# A nanobody against a hookworm flavodoxin-like protein

An arginine projects from a helix of the target, a charged side chain among largely hydrophobic neighbours. The target is a flavodoxin-like domain-containing protein from Ancylostomatidae, possibly just one domain of it, and the binder is a nanobody. Every structure and outcome here comes from prediction, with no affinity measured.

Target sequence: MGAQGDFVILYGSHTGQAESIAKLIKERAEIVGLQPRLYTLDENEKQFHLEKEPFAVIVVSSTGDGDAPENAARFVRRLMRKSLKRNLLEDLDYALLGLGDSNYSTFQGVPKKIDTQLKYLGATPIIETGHADDQVGLVTE

Starting nanobody: QVQLVESGGGLVQAGGSLRLSCAASGSISGFIFLGWYRQAPGKQRELVAAILLNTPKAYADSVKGRFTLSRDNAKNTVYLQMNSLKPEDTAVYYCNVLGGNSYWGQGTQVTVSS

Modelled complex:
């Protein structure tokens, strides 16, 4: 499966939480013998090319207003371009972890926009989209 | 916030078996990492067994062939089947899961007597 060996961990972080989780994933991958590369989402088309990656782990948050974090804003804007071919990402497997408050109007924020668009462009999710929520008691009740 | 509750620890004779359970208060199907660590007195916490994404299960060399990690997504539970136990396996065993956050249980004591 696409997670064996080399893969990329990509993050978009407003408060540092997504960055911290991305770094922790890298550490856990290293413990089990993998060596993933780590970038911000905005380094796409600069340090890596998403359409050429076999597997990506994406950790991303929305801001309090539902906007993309500063280090993911270019990525999101370019991902949403109507000129992109629907099969652009057909070779990409991904796991997406969204950070945000699932009980408020921003529930369909940046992580959901990215997840929906990745699928539209042909990418295959390999896990359910995960969400972190500091108010888990409200979500789980 | 996901709560994890380990169970199944206890006192067992060398050569015996135990099955540890880690019950999560929410879905584990979206977690990237599911694993068991252990910490013996005076030692650092060490990885025992883990699943990262869809990679093959990883085991510490000291437990390969004796321990088996498994998961039941319908019950939101991770298991560690421990066979052929040795006194060196004595430790507090902790469940750890990683998704949008890292969550740890409080631990369950395993004591293997000679």
């Amino acid at each position: 499966m696409g997670a064996q060996g080399d893969f990329v961990i990509l993050y978009g972080s407003h408060t540092g939480q997504a960055e911290s989780i991305a770094k922790l994933i890298k550490e856990r991958a290293e413990i089990v013998g993998l060596q993933p590369r780590l970038y911000t989402l905005d380094e796409n088309e600069k340090q890596f090319h998403l359409e050429k990656e076999p597997f990506a782990v994406i950790v991303v948050s929305s801001t309090g207003d539902g906007d993309a974090p500063e280090n993911a804003a270019r990525f999101v804007r370019r991902l949403m371009r109507k000129s992109l071919k629907r099969n652009l990402l057909e070779d990409l497997d991904y796991a997406l972890l969204g950070l945000g408050d699932s009980n408020y109007s921003t529930f369909q924020g940046v992580p959901k926009k990215i997840d929906t668009q990745l699928k539209y462009l042909g990418a295959t999710p390999i896990i359910e989209t995960g969400h972190a929520d500091d108010q888990v008691g409200l979500v789980t009740e | 916030q996901v709560q994890l509750v380990e169970s199944g620890g206890g006192l067992v004779q060398a050569g015996g078996s135990l099955r540890l359970s880690c019950a999560a208060s929410g879905s584990i199907s979206g977690f990237i990492f599911l694993g068991w660590y252990r910490q013996a007195p005076g030692k650092q916490r060490e990885l025992v067994a883990a699943i990262l994404l869809n990679t093959p299960k990883a085991y510490a060399d000291s437990v390969k062939g004796r321990f088996t990690l498994s998961r039941d997504n319908a019950k939101n539970t991770v298991y560690l089947q421990m066979n052929s136990l040795k006194p060196e396996d004595t430790a507090v065993y902790y469940c750890n899961v990683l998704g949008g956050n890292s969550y740890w249980g409080q631990g369950t004591q395993v004591t293997v007597s000679s």

Numbering runs sequentially along each chain and follows no antibody scheme. Each step edits the nanobody and is compared with the working design, the best so far.

## The CDR loops and the helix face

Step 1. Pro56 in CDR2 has no steady contact with the target. What does Pro56Tyr do?

Result: The variant performs about the same in silico and is not kept. The pose shifts and the tyrosine lies against target Leu34, a contact that brings no net benefit.

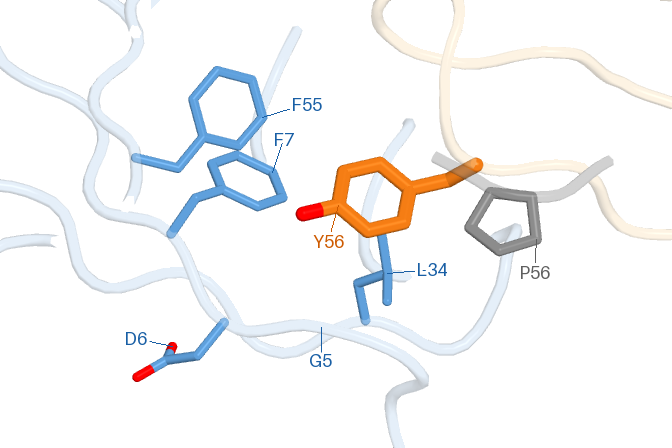
Pro56Tyr near target Phe7 and Leu34, with the old binder laid onto the new pose (old side chain gray, new one orange, target residues blue). Here and below, any dashes link polar atoms that lie close in one sampled model; the text counts only contacts that most of the models share.

Step 2. Phe33 in CDR1 rests against target Arg28. How does Phe33Ile compare?

Result: It underperforms by a wide margin in silico, with no reliable pose. A flat aromatic ring can stack against an arginine, which a branched isoleucine probably cannot imitate.

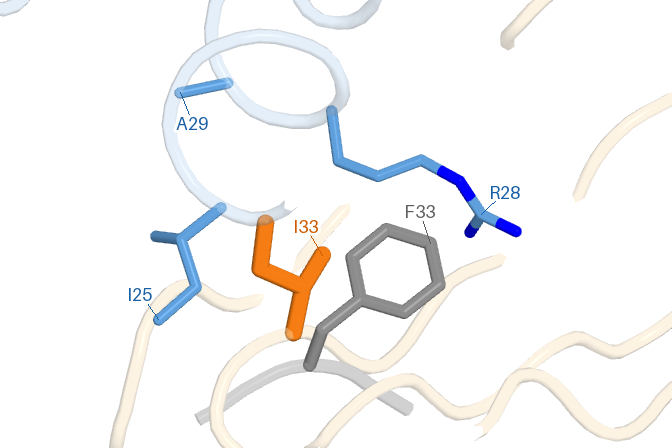
Phe33Ile beside target Ile25, Arg28 and Ala29.

Step 3. Asn54 in CDR2 contacts target Met1. What follows from Asn54Glu?

Result: The edit underperforms in silico, and its placement is uncertain. A longer, charged side chain may be hard to accommodate here, though the contacts do not settle why.

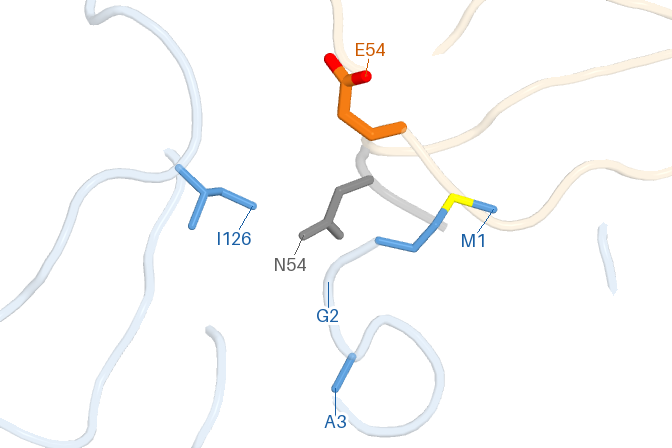
Asn54Glu near target Met1 and Ile126.

Step 4. Leu98 in CDR3 sits on Leu24 and Ile25 of the target helix. How does Leu98Tyr fare?

Result: In silico it underperforms badly, and no dependable complex emerges. Leucine suits this nonpolar patch, where tyrosine's rigid ring and hydroxyl probably fit poorly.

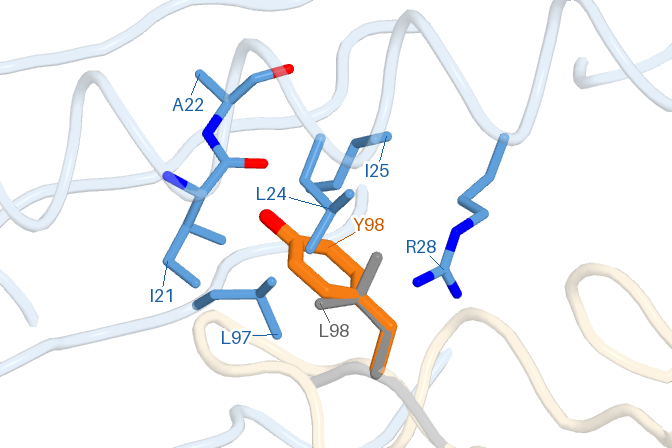
Leu98Tyr, laid onto the earlier design's pose, near target Leu24, Ile25 and Arg28.

## CDR2 and the target's strands

Step 5. Thr55 in CDR2 only grazes target Gln4 and Leu34. What about Thr55Lys?

Result: Lysine outperforms threonine in silico and enters the working design. In a shifted pose it packs against target Leu34. Its long hydrocarbon stem can probably cover nonpolar surface while the charged tip stays in water.

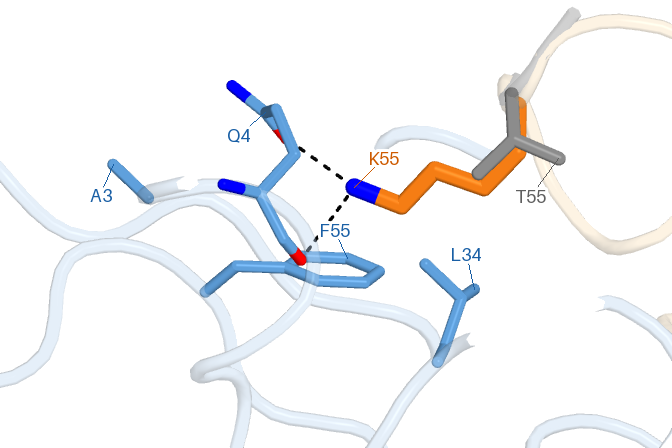
Thr55Lys near target Gln4, Leu34 and Phe55.

Step 6. Leu53 in CDR2 now contacts target Phe7, Phe55 and Val57. What does Leu53Val change?

Result: The variant outperforms the working design in silico and replaces it. Valine touches target Phe55 and Ile126, while the binder's Asn54 gains target Phe55 and its Lys55 gains target Phe7. The smaller side chain seems to let the whole loop settle against the target.

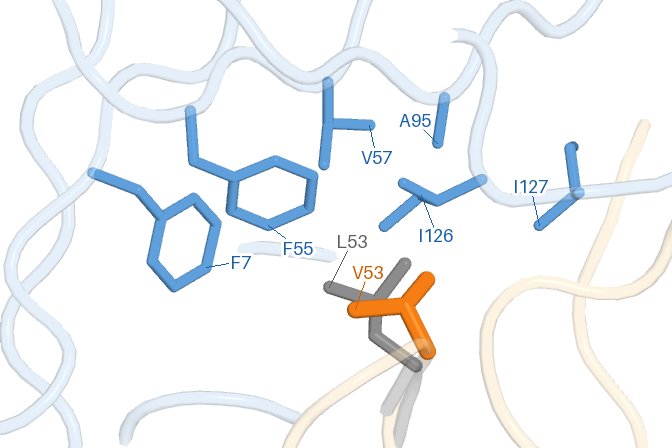
Leu53Val among target Phe7, Phe55, Val57 and Ile126.

## Around the hydrophobic centre

Step 7. Gly100 in CDR3 brushes target Ile21 and Leu99. What happens with Gly100Phe?

Result: It underperforms heavily in silico. The ring reaches target Ile21, Leu97, Gly98, Leu99 and Gln135, but the pose moves and the binder's Phe33 leaves target Arg28. Added contacts, here and elsewhere, apparently cannot repay that disturbance.

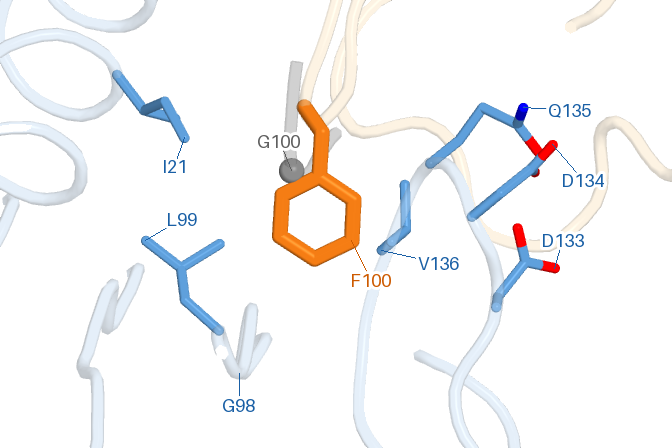
Gly100Phe near target Ile21, Leu99 and Gln135.

Step 8. In CDR1, Ser27 has no lasting target contact and Ile32 lies on target Ile25 and Leu97. How does Ser27Tyr/Ile32Leu fare?

Result: The pair underperforms by a large margin in silico. Tyr27 finds no steady partner and Leu32 keeps the same ones, but the pose shifts. The binder's Lys55 trades target Phe7 for a salt bridge with Asp93, and its Asn54 loses target Phe55 and Ile126. Neither edit can be blamed alone.

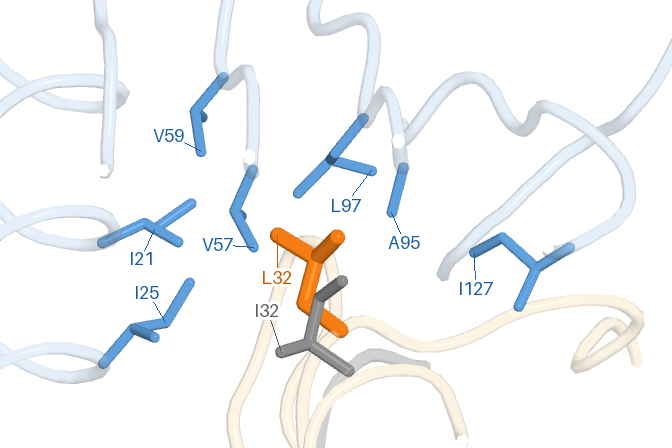
Ile32Leu among target Ile25, Val57 and Leu97.

Step 9. Ser27 is still without a steady partner. What does Ser27Asp do by itself?

Result: Aspartate underperforms in silico. The pose shifts, yet the new residue makes no steady contact either. Repulsion from acidic target residues is conceivable, but the contacts offer no explanation.

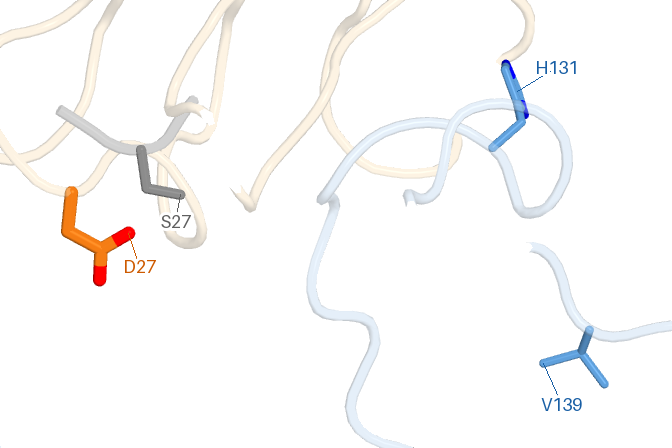
Ser27Asp with target His131 and Val139.

Step 10. Leu52 in CDR2 rests on target Phe7 and Ala29, and Ser102 in CDR3 skims target Leu24 and Arg28. What comes of Leu52Asn/Ser102Gly?

Result: This variant underperforms severely in silico and cannot be placed with confidence. A polar amide on a hydrophobic patch is a plausible cause, although the glycine may also loosen CDR3.

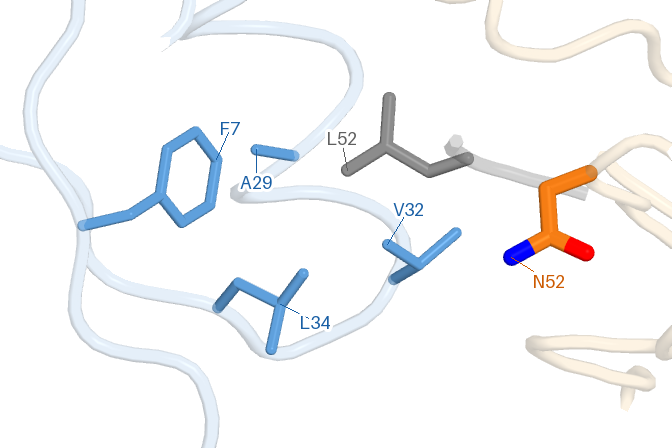
Leu52Asn, laid onto the earlier design's pose, near target Phe7, Ala29 and Val32.

## Arg28 and the surrounding surface

Step 11. Gly30 in CDR1 lightly touches target Leu97, Ile127 and Glu128, while Asn96 in CDR3 hydrogen-bonds to target Arg28. How does Gly30Arg/Asn96Glu compare?

Result: Together they outperform the working design in silico, and both are carried forward. Glu96 packs against target Arg28 and forms a salt bridge with it, whereas Arg30 makes only glancing contacts. The charge pair is the likelier reason, but this step cannot separate the edits.

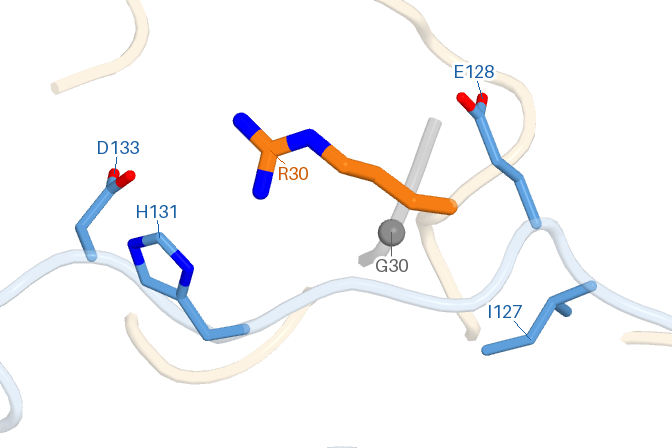
Gly30Arg near target Ile127, Glu128 and His131.

Step 12. Phe33 lies against target Arg28, and Val53 against target Phe55 and Ile126. What is the effect of Phe33Met/Val53Phe?

Result: In silico, the combination underperforms sharply. Met33 still touches target Arg28 and Phe53 spreads over target Phe7, Phe55, Val57, Ala95 and Ile126, but the pose shifts and the binder's Asn54 loses target Phe55. Either the missing ring at 33 or crowding at 53 could be responsible.

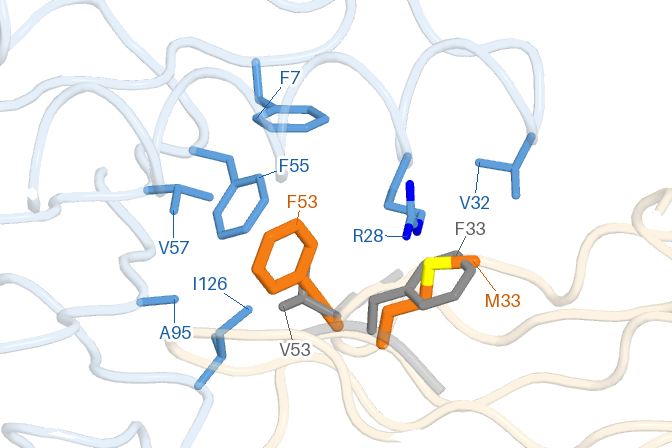
Phe33Met/Val53Phe with target Phe7, Arg28, Phe55 and Ile126.

Step 13. Ser102 has only faint contact with target Leu24 and Arg28. What does Ser102Asp do?

Result: It outperforms serine in silico and joins the working design. Asp102 packs on target Leu24 and makes a salt bridge with Arg28, probably helping because an arginine can engage carboxylates from different sides. Elsewhere, the binder's Arg30 pairs with target Glu128, and its Val53 exchanges target Phe55 for Ile127.

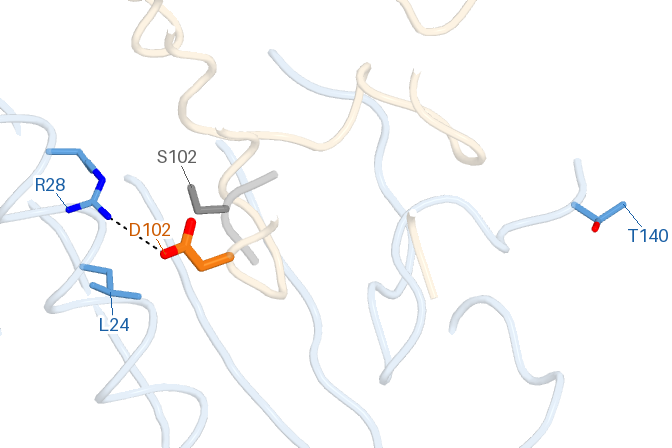
Ser102Asp beside target Leu24 and Arg28.

## CDR1, CDR3 and the target's C-terminal loop

Step 14. Arg30 now forms a salt bridge with target Glu128 and touches Gly130. How does Arg30Ser compare?

Result: The two are about level in silico, so Arg30 stays. Serine just brushes target Leu97 and Asp133. The lost salt bridge seems to be worth little, which points toward Glu96 as the useful edit in step 11.

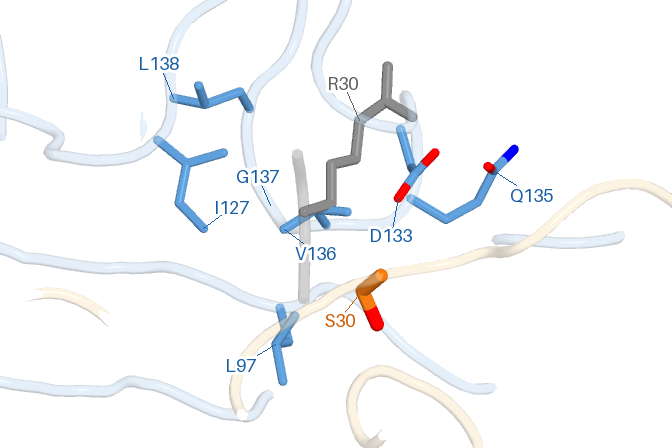
Arg30Ser near target Leu97, Ile127 and Asp133.

Step 15. Gly99 in CDR3 grazes target Ile21 and Leu97. What happens with Gly99Pro?

Result: Proline underperforms in silico. It rests on target Leu97, but the binder's Asp102 loses both target Leu24 and its salt bridge with Arg28. The loop may need a backbone shape that glycine adopts most easily.

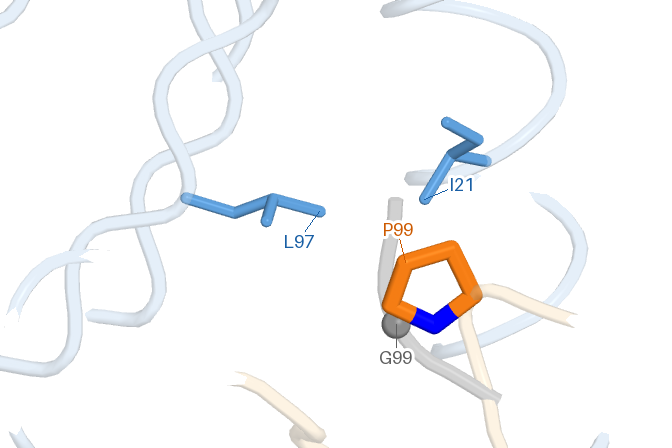
Gly99Pro beside target Ile21 and Leu97.

Step 16. Phe33 contacts target Arg28, and Tyr103 skims target Asp134, Gln135 and Val136. How does Phe33Gln/Tyr103Ile fare?

Result: The variant greatly underperforms in silico. Gln33 still meets target Arg28, but Ile103 has no steady contact, and the binder's Glu96 and Arg30 lose their packing on target Arg28 and Gly130, respectively. The edits are not separated, though every variant lacking the ring at 33 has done poorly.

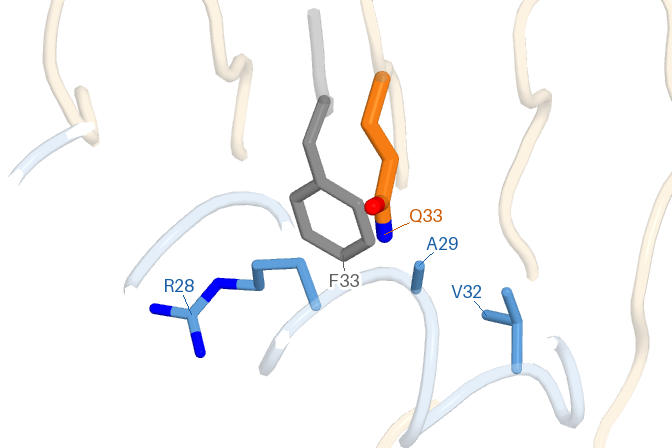
Phe33Gln near target Arg28, Ala29 and Val32.

Step 17. Ser27 now brushes target Glu128. What does Ser27Asn do?

Result: Performance in silico is essentially unchanged, and serine is retained. Asparagine grazes target Gln135 in a shifted pose, and the binder's Arg30 loses its salt bridge with target Glu128, which again looks dispensable. Position 27 seems to tolerate a small neutral side chain better than an acidic one.

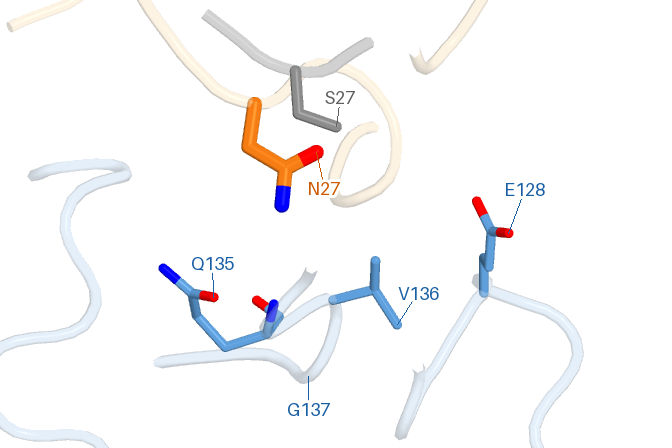
Ser27Asn near target Glu128 and Gln135.

Step 18. Gly99 remains in light contact with target Ile21 and Leu97. What about Gly99Phe?

Result: It underperforms in silico. The ring finds no steady partner, while the binder's Leu98 loses target Arg28, its Val53 loses target Ile127, and its Arg30 loses the salt bridge. As with proline, replacing this glycine probably distorts the loop.

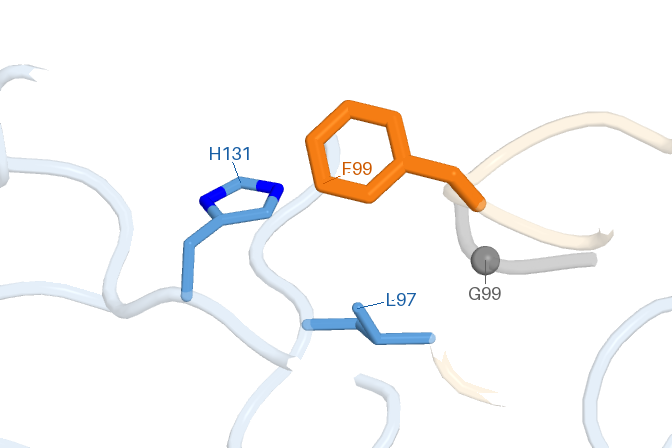
Gly99Phe with target Leu97 and His131.

## What the target wants

The best design is the one from step 13, carrying Gly30Arg/Leu53Val/Thr55Lys/Asn96Glu/Ser102Asp. It far outperforms the starting nanobody in silico, and its interface is predicted with confidence.

Final nanobody: QVQLVESGGGLVQAGGSLRLSCAASGSISRFIFLGWYRQAPGKQRELVAAILVNKPKAYADSVKGRFTLSRDNAKNTVYLQMNSLKPEDTAVYYCEVLGGNDYWGQGTQVTVSS

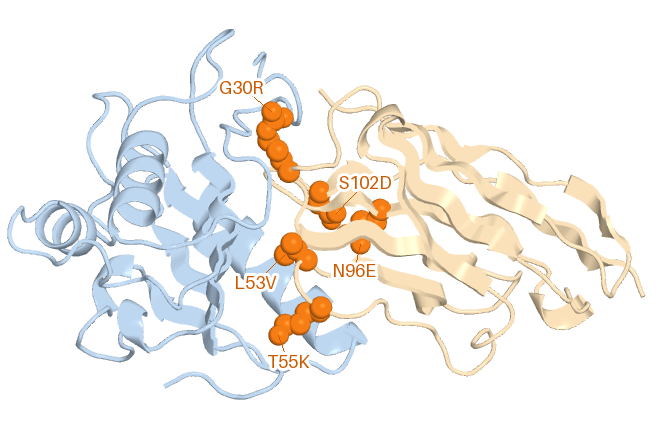
The final complex, with the target pale blue, the binder pale orange and the side chains that differ from the start as orange spheres.

The predictions favor a binder that surrounds target Arg28, with an aromatic ring at 33, acidic side chains at 96 and 102, and a hydrogen bond from framework Tyr37.

They also favor aliphatic side chains of moderate size on the nonpolar surface. The binder's Leu98 covers target Leu24 and Ile25, its Ile32 meets target Ile25, Val57 and Leu97, and its Leu52 lies on target Phe7 and Ala29, though the last two were only edited in pairs. In CDR2, a compact valine at 53, neutral Asn54 and the long stem of Lys55 suit the patch formed by target Phe7, Leu34, Phe55 and Ile126.

Binder positions 30 and 56 appear more forgiving. The predictions argue against losing the ring at 33, placing acids at 27 or 54, adding bulk at 98 and probably 53, and replacing the glycines at 99 and 100. Extra contacts do not seem to help when they unseat the residues around target Arg28.